Target: BrnT family toxin, a bacterial protein (the sequence may be one domain of it): MFEWDENKASLNLKKHGISFEKTQSCFSDPGIVMGHDLSHSGNEDRYIGIAKSEAGRILTFIFTIRRARNGKETFRIISSRQASSKERKAYPR

Starting binder, a nanobody numbered sequentially along the chain: EVQLVESGGGLVQPGGSLRLSCTTSTSTFSDDSIGWYRQAPGKQRELVASIITPTITMYADSMKGRFTISRDNARNTVFLEMNNLTTEDTAVYYCNAVEDDDDDDYLFYWGQGTQVTVSS

The predicted pose of the binder on its target:
């Protein structure tokens, strides 16, 4: 249900200090906010998420969705960073 | 700048139904992701349902089958149909909009909320 490019995950960890494993935990946050990332939707639609990881940090992350005919979703994590101060203020709580 | 106004909340008996409305201040509404959230006293605000794109809709698992989100672009309104309500559905319900800015900036808007109370 979750996937990513391991090279991108390594670069993201080096650049932002955020693992995609930690980012995966954000999808369990009931307060998750999701939107369409129109400005970066080229060959495939991209989505933005803002949510709290299991470690308690609010992350902003980019992902794609594949939905199978049975309704099962696979989330592909593209990038992840700590939410900006503006984004944290908008996160519920 | 987007302003969101929720309406349709109120007091209802268990087993009853309500329809909530979220109306926006802008006619460019159809490009925004719009969702419904709720917050019970002492609890975290939680996703109920969201229309992320015209073709992608998500529901929290506990709401599936009882709640339906829909959009009327002509009226700049998103609806939440709530059926078979229980006391556990008592909460303030908020709508939320997410707008993508071309500069890698994201704008988030919340309404003031509408109270739903399910009580016998």
């Amino acid at each position: 249900m979750f996937e990513w490019d391991e090279n991108k995950a390594s670069l993201n960890l080096k650049k932002h200090g955020i693992s995609f494993e930690k980012t995966q935990s954000c999808f369990s946050d009931p307060g998750i906010v999701m939107g369409h990332d129109l400005s970066h939707s080229g060959n495939e639609d991209r989505y933005i998420g803002i949510a709290k990881s299991e470690a308690g940090r609010i992350l902003t992350f980019i992902f794609t969705i594949r939905r199978a005919r049975n309704g099962k979703e696979t989330f592909r994590i593209i990038s992840s960073r700590q939410a900006s101060s503006k984004e944290r203020k908008a996160y519920p709580r | 700048e987007v302003q969101l106004v929720e309406s349709g909340g109120g007091l209802v008996q268990p087993g009853g139904s309500l329809r909530l409305s979220c109306t926006t201040s802008t006619s460019t509404f159809s490009d925004d992701s719009i969702g419904w959230y709720r917050q019970a006293p002492g609890k975290q605000r939680e996703l109920v349902a969201s229309i992320i794109t015209p073709t992608i809709t998500m529901y929290a698992d506990s709401m599936k089958g009882r709640f339906t989100i829909s959009r009327d672009n002509a009226r700049n309104t998103v609806f939440l149909e709530m059926n078979n309500l229980t006391t556990e559905d008592t909460a303030v319900y908020y709508c939320n909009a997410v707008e993508d800015d071309d500069d890698d900036d994201y704008l988030f808007y919340w309404g003031q909320g509408t109270q739903v109370t399910v009580s016998s």

Every structure and every binding outcome below was computed; none of it has been measured, so whether any of these designs really binds is unknown.

## Step 1: D105->W + Y106->R + L107->Y

On the starting binder, D105->W + Y106->R + L107->Y was predicted to bind the target much more loosely. All three positions sit in CDR3. In the starting design, D105 formed a salt bridge with the target's K86, Y106 hydrogen-bonded to the target's D37 and lay against D37 and I48, and L107 made only slight contact with K86. The edited loop had no reliably modelled position, so its new contacts can't be read. Trading an acid for a large neutral ring gave up the charge attraction to K86, which may have contributed, but the three edits can't be separated. The starting design remained the reference.

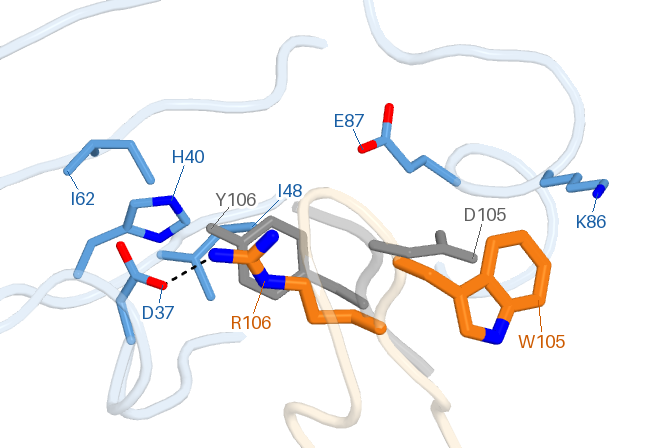
Close-up of Y106->R and D105->W, with the old side chains in gray, the new ones in orange and the target's D37, H40, I48, I62, K86 and E87 in blue. The close-ups each come from a single predicted structure, whose polar contacts are dashed; the text counts only contacts that most of the models share.

## Step 2: V98->L

As I see it, V98->L was a predicted gain for binding, and it was carried forward as the new reference. Position 98 is in CDR3, where both valine and leucine rested on the target's G35. Around it, D105 picked up a hydrogen bond to the target's S84 and contact with E87, and Y106 reached T60. D100 gave up a hydrogen bond to the backbone of L38 but was no longer crowded against the like charge of D37, and D104 lost its hydrogen bond to H40. The likeliest reason for the gain is size: leucine offers more nonpolar surface than valine.

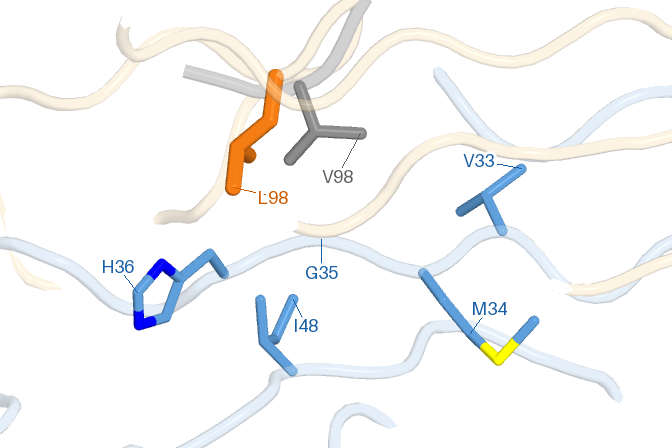
Close-up of V98->L beside the target's V33, M34, G35, H36 and I48.

## Step 3: S50->R + I52->T + M58->L

Swapping in S50->R + I52->T + M58->L was expected to leave a much weaker binder of the target. All three lie in CDR2. R50 did more than the serine had, hydrogen-bonding to the backbone of the target's M34 and covering M34 and G35. T52, however, kept only Y47 of the isoleucine's four neighbors (M34, G35, H36 and Y47), and L58 held M34 but let go of F75. Farther off, the binder's Q44 lost its hydrogen bond to D29, T53 its contact with H36, and Y106 its hydrogen bond to D37. Threonine's smaller nonpolar surface may be part of the problem, though no single edit can be blamed. The reference stayed as it was.

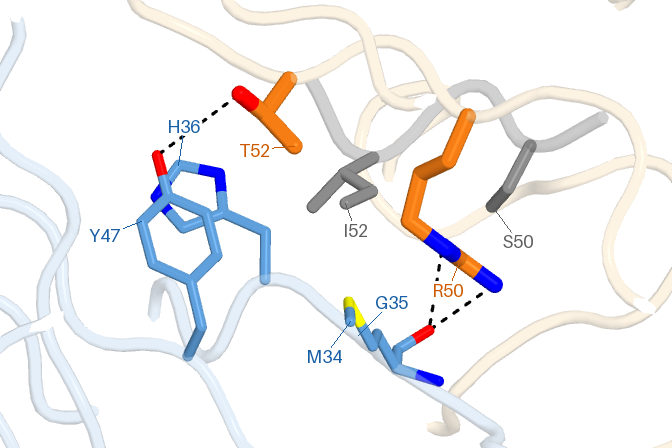
Close-up of I52->T and S50->R with the target's M34, G35, H36 and Y47.

## Step 4: S33->P

With S33->P, the binder was predicted to hold the target more loosely, so the edit was dropped. S33, in CDR1, touched the target's G35 and hydrogen-bonded to the backbone of H36. Proline actually met more of the target (M34, G35, H36 and Y47), but the hydrogen bond was gone. The binder's Q44 also shifted from D29 to the backbone of P92, while I52 lost G35 and T53 lost H36. Proline's side chain can't form a hydrogen bond, and the extra contact apparently did not make up for that.

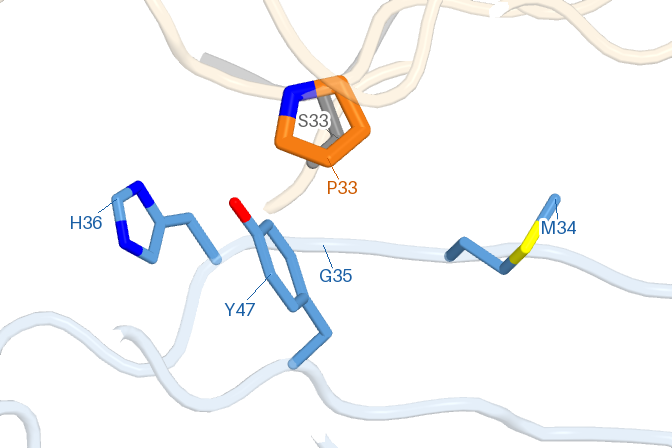
Close-up of S33->P, with the old binder laid onto the new pose, showing the target's M34, G35, H36 and Y47.

## Step 5: F108->I

The way I see it, F108->I was a non-event for predicted binding, and the reference was kept. F108, in CDR3, sat among the target's V33, M34, I48, I50 and A90. Isoleucine held on to V33, I50 and A90 but did without M34 and I48. Nearby, the binder's D101 gained a salt bridge with K86, while D100 came close to the like charge of D37, D105 moved off E87, and Y106 lost its contact with D37. Isoleucine is smaller than phenylalanine but still nonpolar, which probably suits these neighbors well enough.

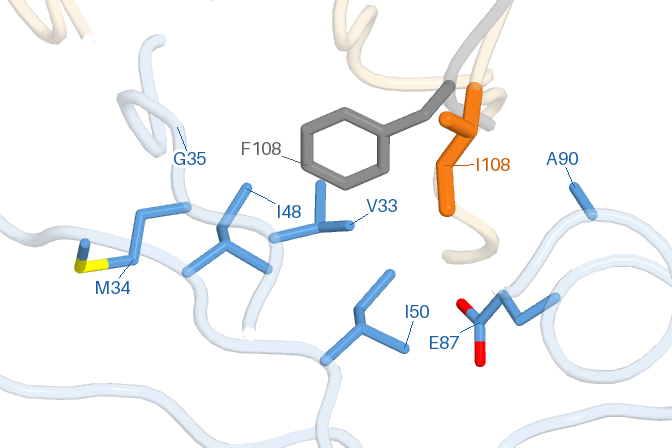
Close-up of F108->I with the target's V33, M34, G35, I48, I50, E87 and A90.

## Step 6: S33->G + D104->L + Y106->F

Swapping in S33->G + D104->L + Y106->F was expected to leave the binder much weaker, and the reference did not change. G33 made only slight contact with the target and lost the serine's hydrogen bond to the backbone of H36. Position 104 had little contact before or after. F106 stayed against the target's I48, T60 and I62, and its backbone kept a hydrogen bond to E87, but the bond from the tyrosine's side chain to D37 disappeared. Q44's hydrogen bond to D29 and I52's contact with M34 went too. Two lost polar side chains, at 33 and 106, are a plausible cause, but this step can't apportion the loss.

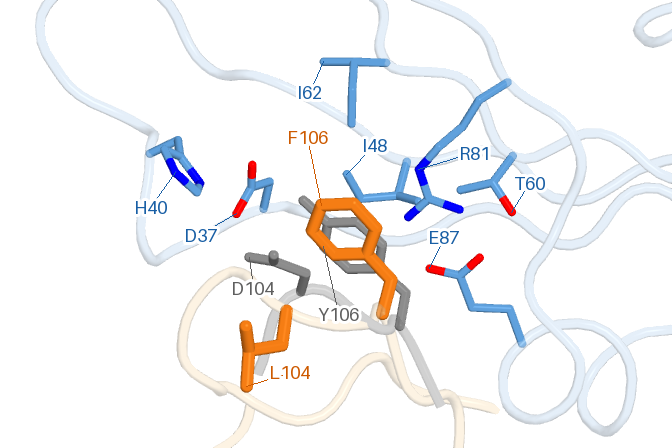
Close-up of Y106->F and D104->L with the target's D37, H40, I48, T60, I62, R81 and E87.

## Step 7: D105->S

On this reference, D105->S was predicted to loosen binding, and it was not kept. Here D105 hydrogen-bonded to the target's S84 and lay against K86 and E87, with its charge uncomfortably near E87's. Serine only grazed all three. It removed the clash of like charges, but it also removed the hydrogen bond and the negative charge beside K86. In this version of the binder, those losses seem to have mattered more.

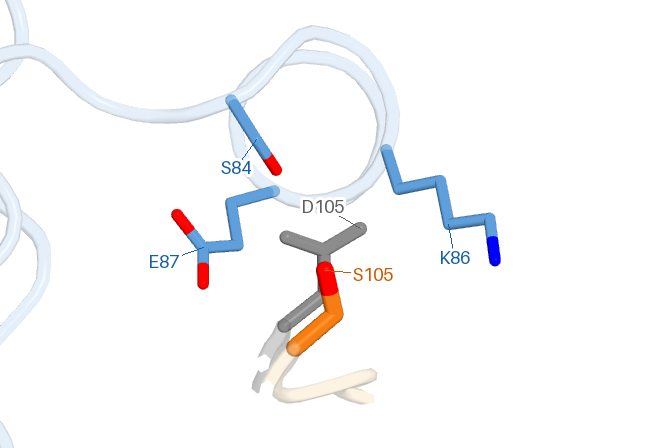
Close-up of D105->S with the target's S84, K86 and E87.

## Step 8: S33->G

To my eye, S33->G was a predicted loss for binding, and the serine stayed. Glycine just brushed the target's G35 and H36, and the hydrogen bond to the backbone of H36 was gone. Q44 again lost D29, and I52 lost G35. With no side chain, glycine can't replace the serine's hydrogen bond, which fits the proline result as well. Alone, this edit cost less than the step 6 combination, so the rest of that larger loss probably involved the edits at 104, 106 or both.

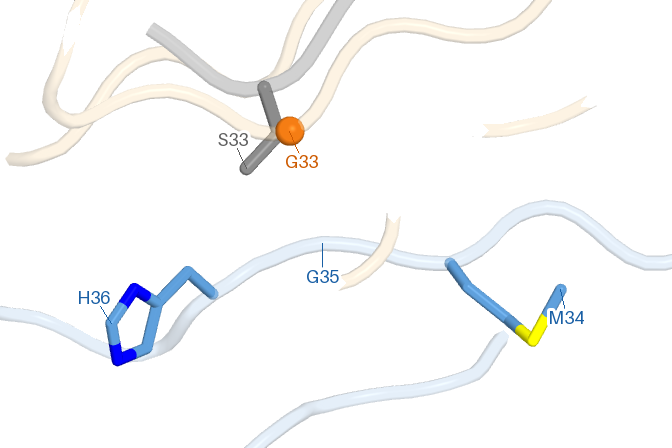
Close-up of S33->G with the target's M34, G35 and H36.

## Step 9: L98->Y + Y106->T

Swapping in L98->Y + Y106->T was predicted to leave a much weaker binder, and the reference held. Before the change, L98 rested on the target's G35, while Y106 hydrogen-bonded to D37 and lay against D37, I48, T60 and I62. The model did not settle on a dependable pose for the pair, so there are no new contacts to interpret. Threonine lacks tyrosine's broad aromatic ring, and tyrosine at 98 is bulkier and more polar than leucine. Either could have hurt, and nothing here tells them apart.

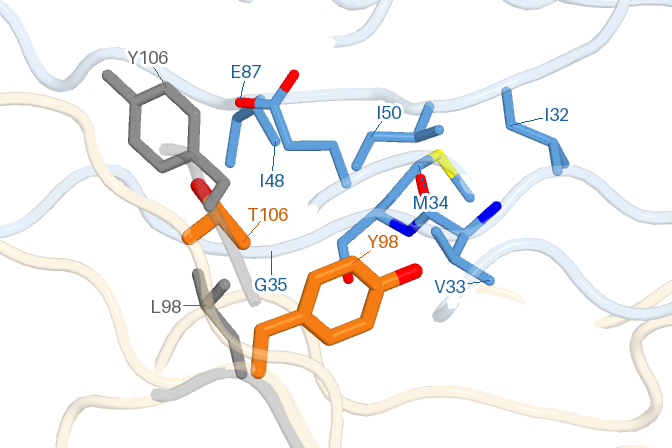
Close-up of Y106->T and L98->Y, the variant laid onto the earlier design's pose, with the target's I32, V33, M34, G35, I48, I50 and E87.

## Step 10: I56->A

With I56->A, the binder was predicted to grip the target less tightly, and isoleucine was retained. I56, in CDR2, lay against the ring of the target's Y47. Alanine made only faint contact with it. The simplest inference is size: alanine has too little side chain to cover the tyrosine.

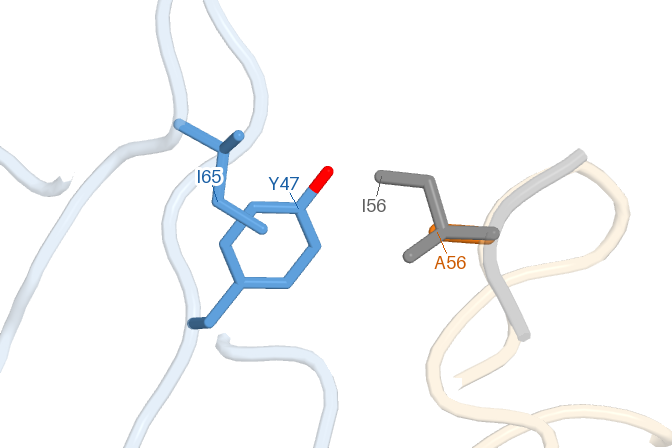
Close-up of I56->A with the target's Y47 and I65.

## Step 11: D32->N + I52->L + F108->I

I'd call D32->N + I52->L + F108->I a predicted gain for binding, and all three edits went into the new reference. Position 32, in CDR1, had no steady contact with the target before or after. L52 kept M34, G35 and Y47 but left H36. I108 again held V33, I50 and A90, and D101 again gained its salt bridge with K86. Against that, D100 neared D37, D105 left E87, and Y106 lost D37 and I62. Since F108->I alone had made no real difference, the improvement probably depended on D32->N, I52->L or the combination. The contacts don't show which.

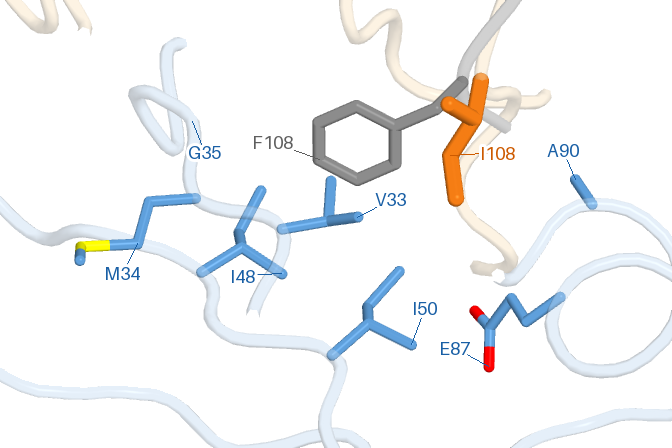
Close-up of F108->I in the three-edit design, with the target's V33, M34, G35, I48, I50, E87 and A90.

## Step 12: D31->W + L52->V

Swapping in D31->W + L52->V was expected to leave an equally good binder, so neither edit was adopted. D31, in CDR1, had rested on the target's L38; tryptophan scarcely met it. V52 gave up M34 and regained H36, keeping G35 and Y47. N32 now hydrogen-bonded to the backbone of H36 through both its backbone and its side chain, while S33's hydrogen bond moved from the backbone of H36 to that of M34. S33 also lost G35, and Q44 lost a hydrogen bond to Y91. These gains and losses plausibly canceled out.

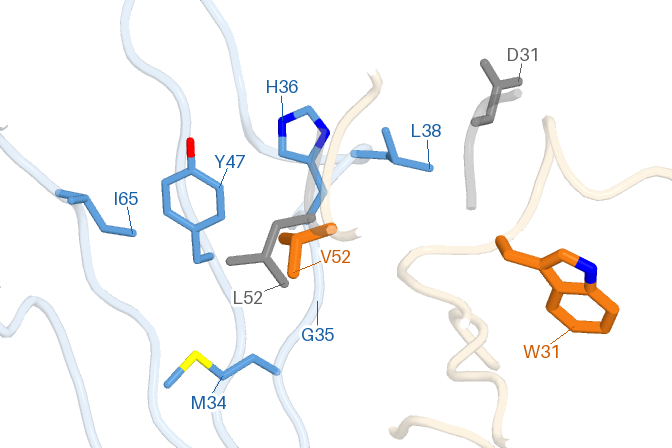
Close-up of L52->V and D31->W with the target's M34, G35, H36, L38, Y47 and I65.

## Step 13: D31->S + D100->G + D105->S

This binder with D31->S + D100->G + D105->S was predicted to bind the target just like the reference, which was left alone. S31 made light contact with the target's H36 and L38. Removing D100's side chain cost hydrogen bonds to S39's side chain and backbone, but also ended the crowding with D37. S105 hydrogen-bonded to S84, where D105 had faced the like charge of E87. Relief from two like-charge pairings may have offset the lost bonds.

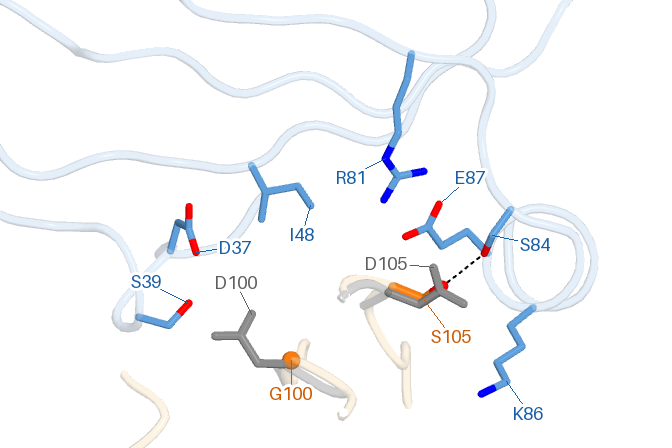
Close-up of D105->S and D100->G with the target's D37, S39, I48, R81, S84, K86 and E87.

## Step 14: L98->N

In my reading, L98->N was a large predicted loss for binding, and leucine stayed in the reference. L98 had been resting on the target's G35. With asparagine there, no trustworthy placement of the binder emerged, so the new contacts are unknown. This was a single edit, so the loss belongs to it. Asparagine is not much smaller than leucine but is far more polar, which suggests that this spot needs a nonpolar side chain.

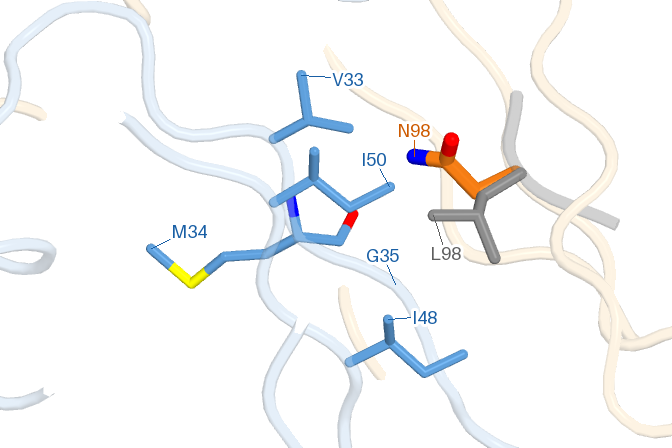
Close-up of L98->N, the variant laid onto the earlier design's pose, with the target's V33, M34, G35, I48 and I50.

## Step 15: I56->T

Swapping in I56->T was predicted to leave the binder about as good as before, and the reference was unchanged. By this point I56 made only loose contact with the target's Y47, I65 and R67. Threonine lay against Y47 and hydrogen-bonded to it. That new bond may have compensated for the smaller nonpolar surface, something alanine could not do.

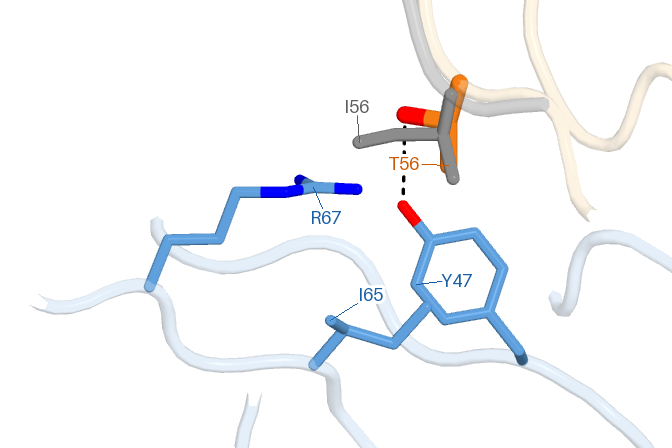
Close-up of I56->T with the target's Y47, I65 and R67.

## Step 16: D31->L + D105->S

With D31->L + D105->S, the binder was predicted to hold the target more tightly, and both edits were carried forward. L31 touched the target's L38 only lightly, and S105 had slight contact with R81, S84, K86 and E87. N32 gained hydrogen bonds to the backbone of H36, through its own backbone and side chain, and contact with I48. S33 lost G35 and its bond to the backbone of H36, and Q44 lost Y91. Removing D105's charge from beside E87 may have helped, but the pair can't be split.

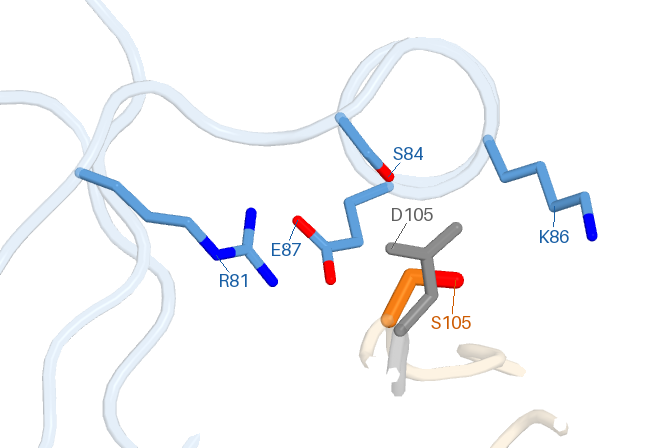
Close-up of D105->S with the target's R81, S84, K86 and E87.

## The final binder

The step 16 design was the best of the run, predicted to bind far better than the start. It carries D31->L, D32->N, I52->L, V98->L, D105->S and F108->I.

Final binder: EVQLVESGGGLVQPGGSLRLSCTTSTSTFSLNSIGWYRQAPGKQRELVASILTPTITMYADSMKGRFTISRDNARNTVFLEMNNLTTEDTAVYYCNALEDDDDDSYLIYWGQGTQVTVSS

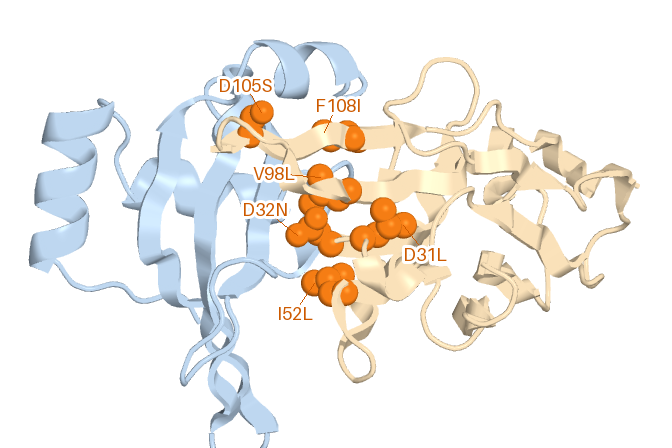
The whole final complex, with the target in pale blue, the binder in pale orange and the side chains that differ from the start as orange spheres.

## What this target wants from a binder

The predictions favor a nonpolar center with selected polar contacts around it. Position 98 matters most clearly: leucine beat valine, and asparagine was badly tolerated. Tyrosine also failed there, but only alongside Y106->T. Position 108 accepts phenylalanine or isoleucine near the target's I50 and A90. At 52, leucine or valine looks suitable beside G35 and Y47; threonine appeared only in a losing combination.

Position 33 favors serine, whose side chain can hydrogen-bond to the target's backbone at H36 or M34; glycine and proline both cost binding. Position 56 needs enough side chain to engage Y47, so isoleucine or threonine suits it better than alanine. An aromatic residue at 106 is a sensible choice against I48 and T60, though its replacements were never tested alone.

Acids are best aimed at the target's K86, as D101 and D103 are in the final model, and kept away from D37 and E87. Position 105 shows how much this depends on context: serine hurt in one background, yet was part of a neutral combination and a winning one later. The framework contacts, including Y37, Q44 and L47 along the target's D29 to V33 stretch, were never edited, so keeping them is prudent rather than proven.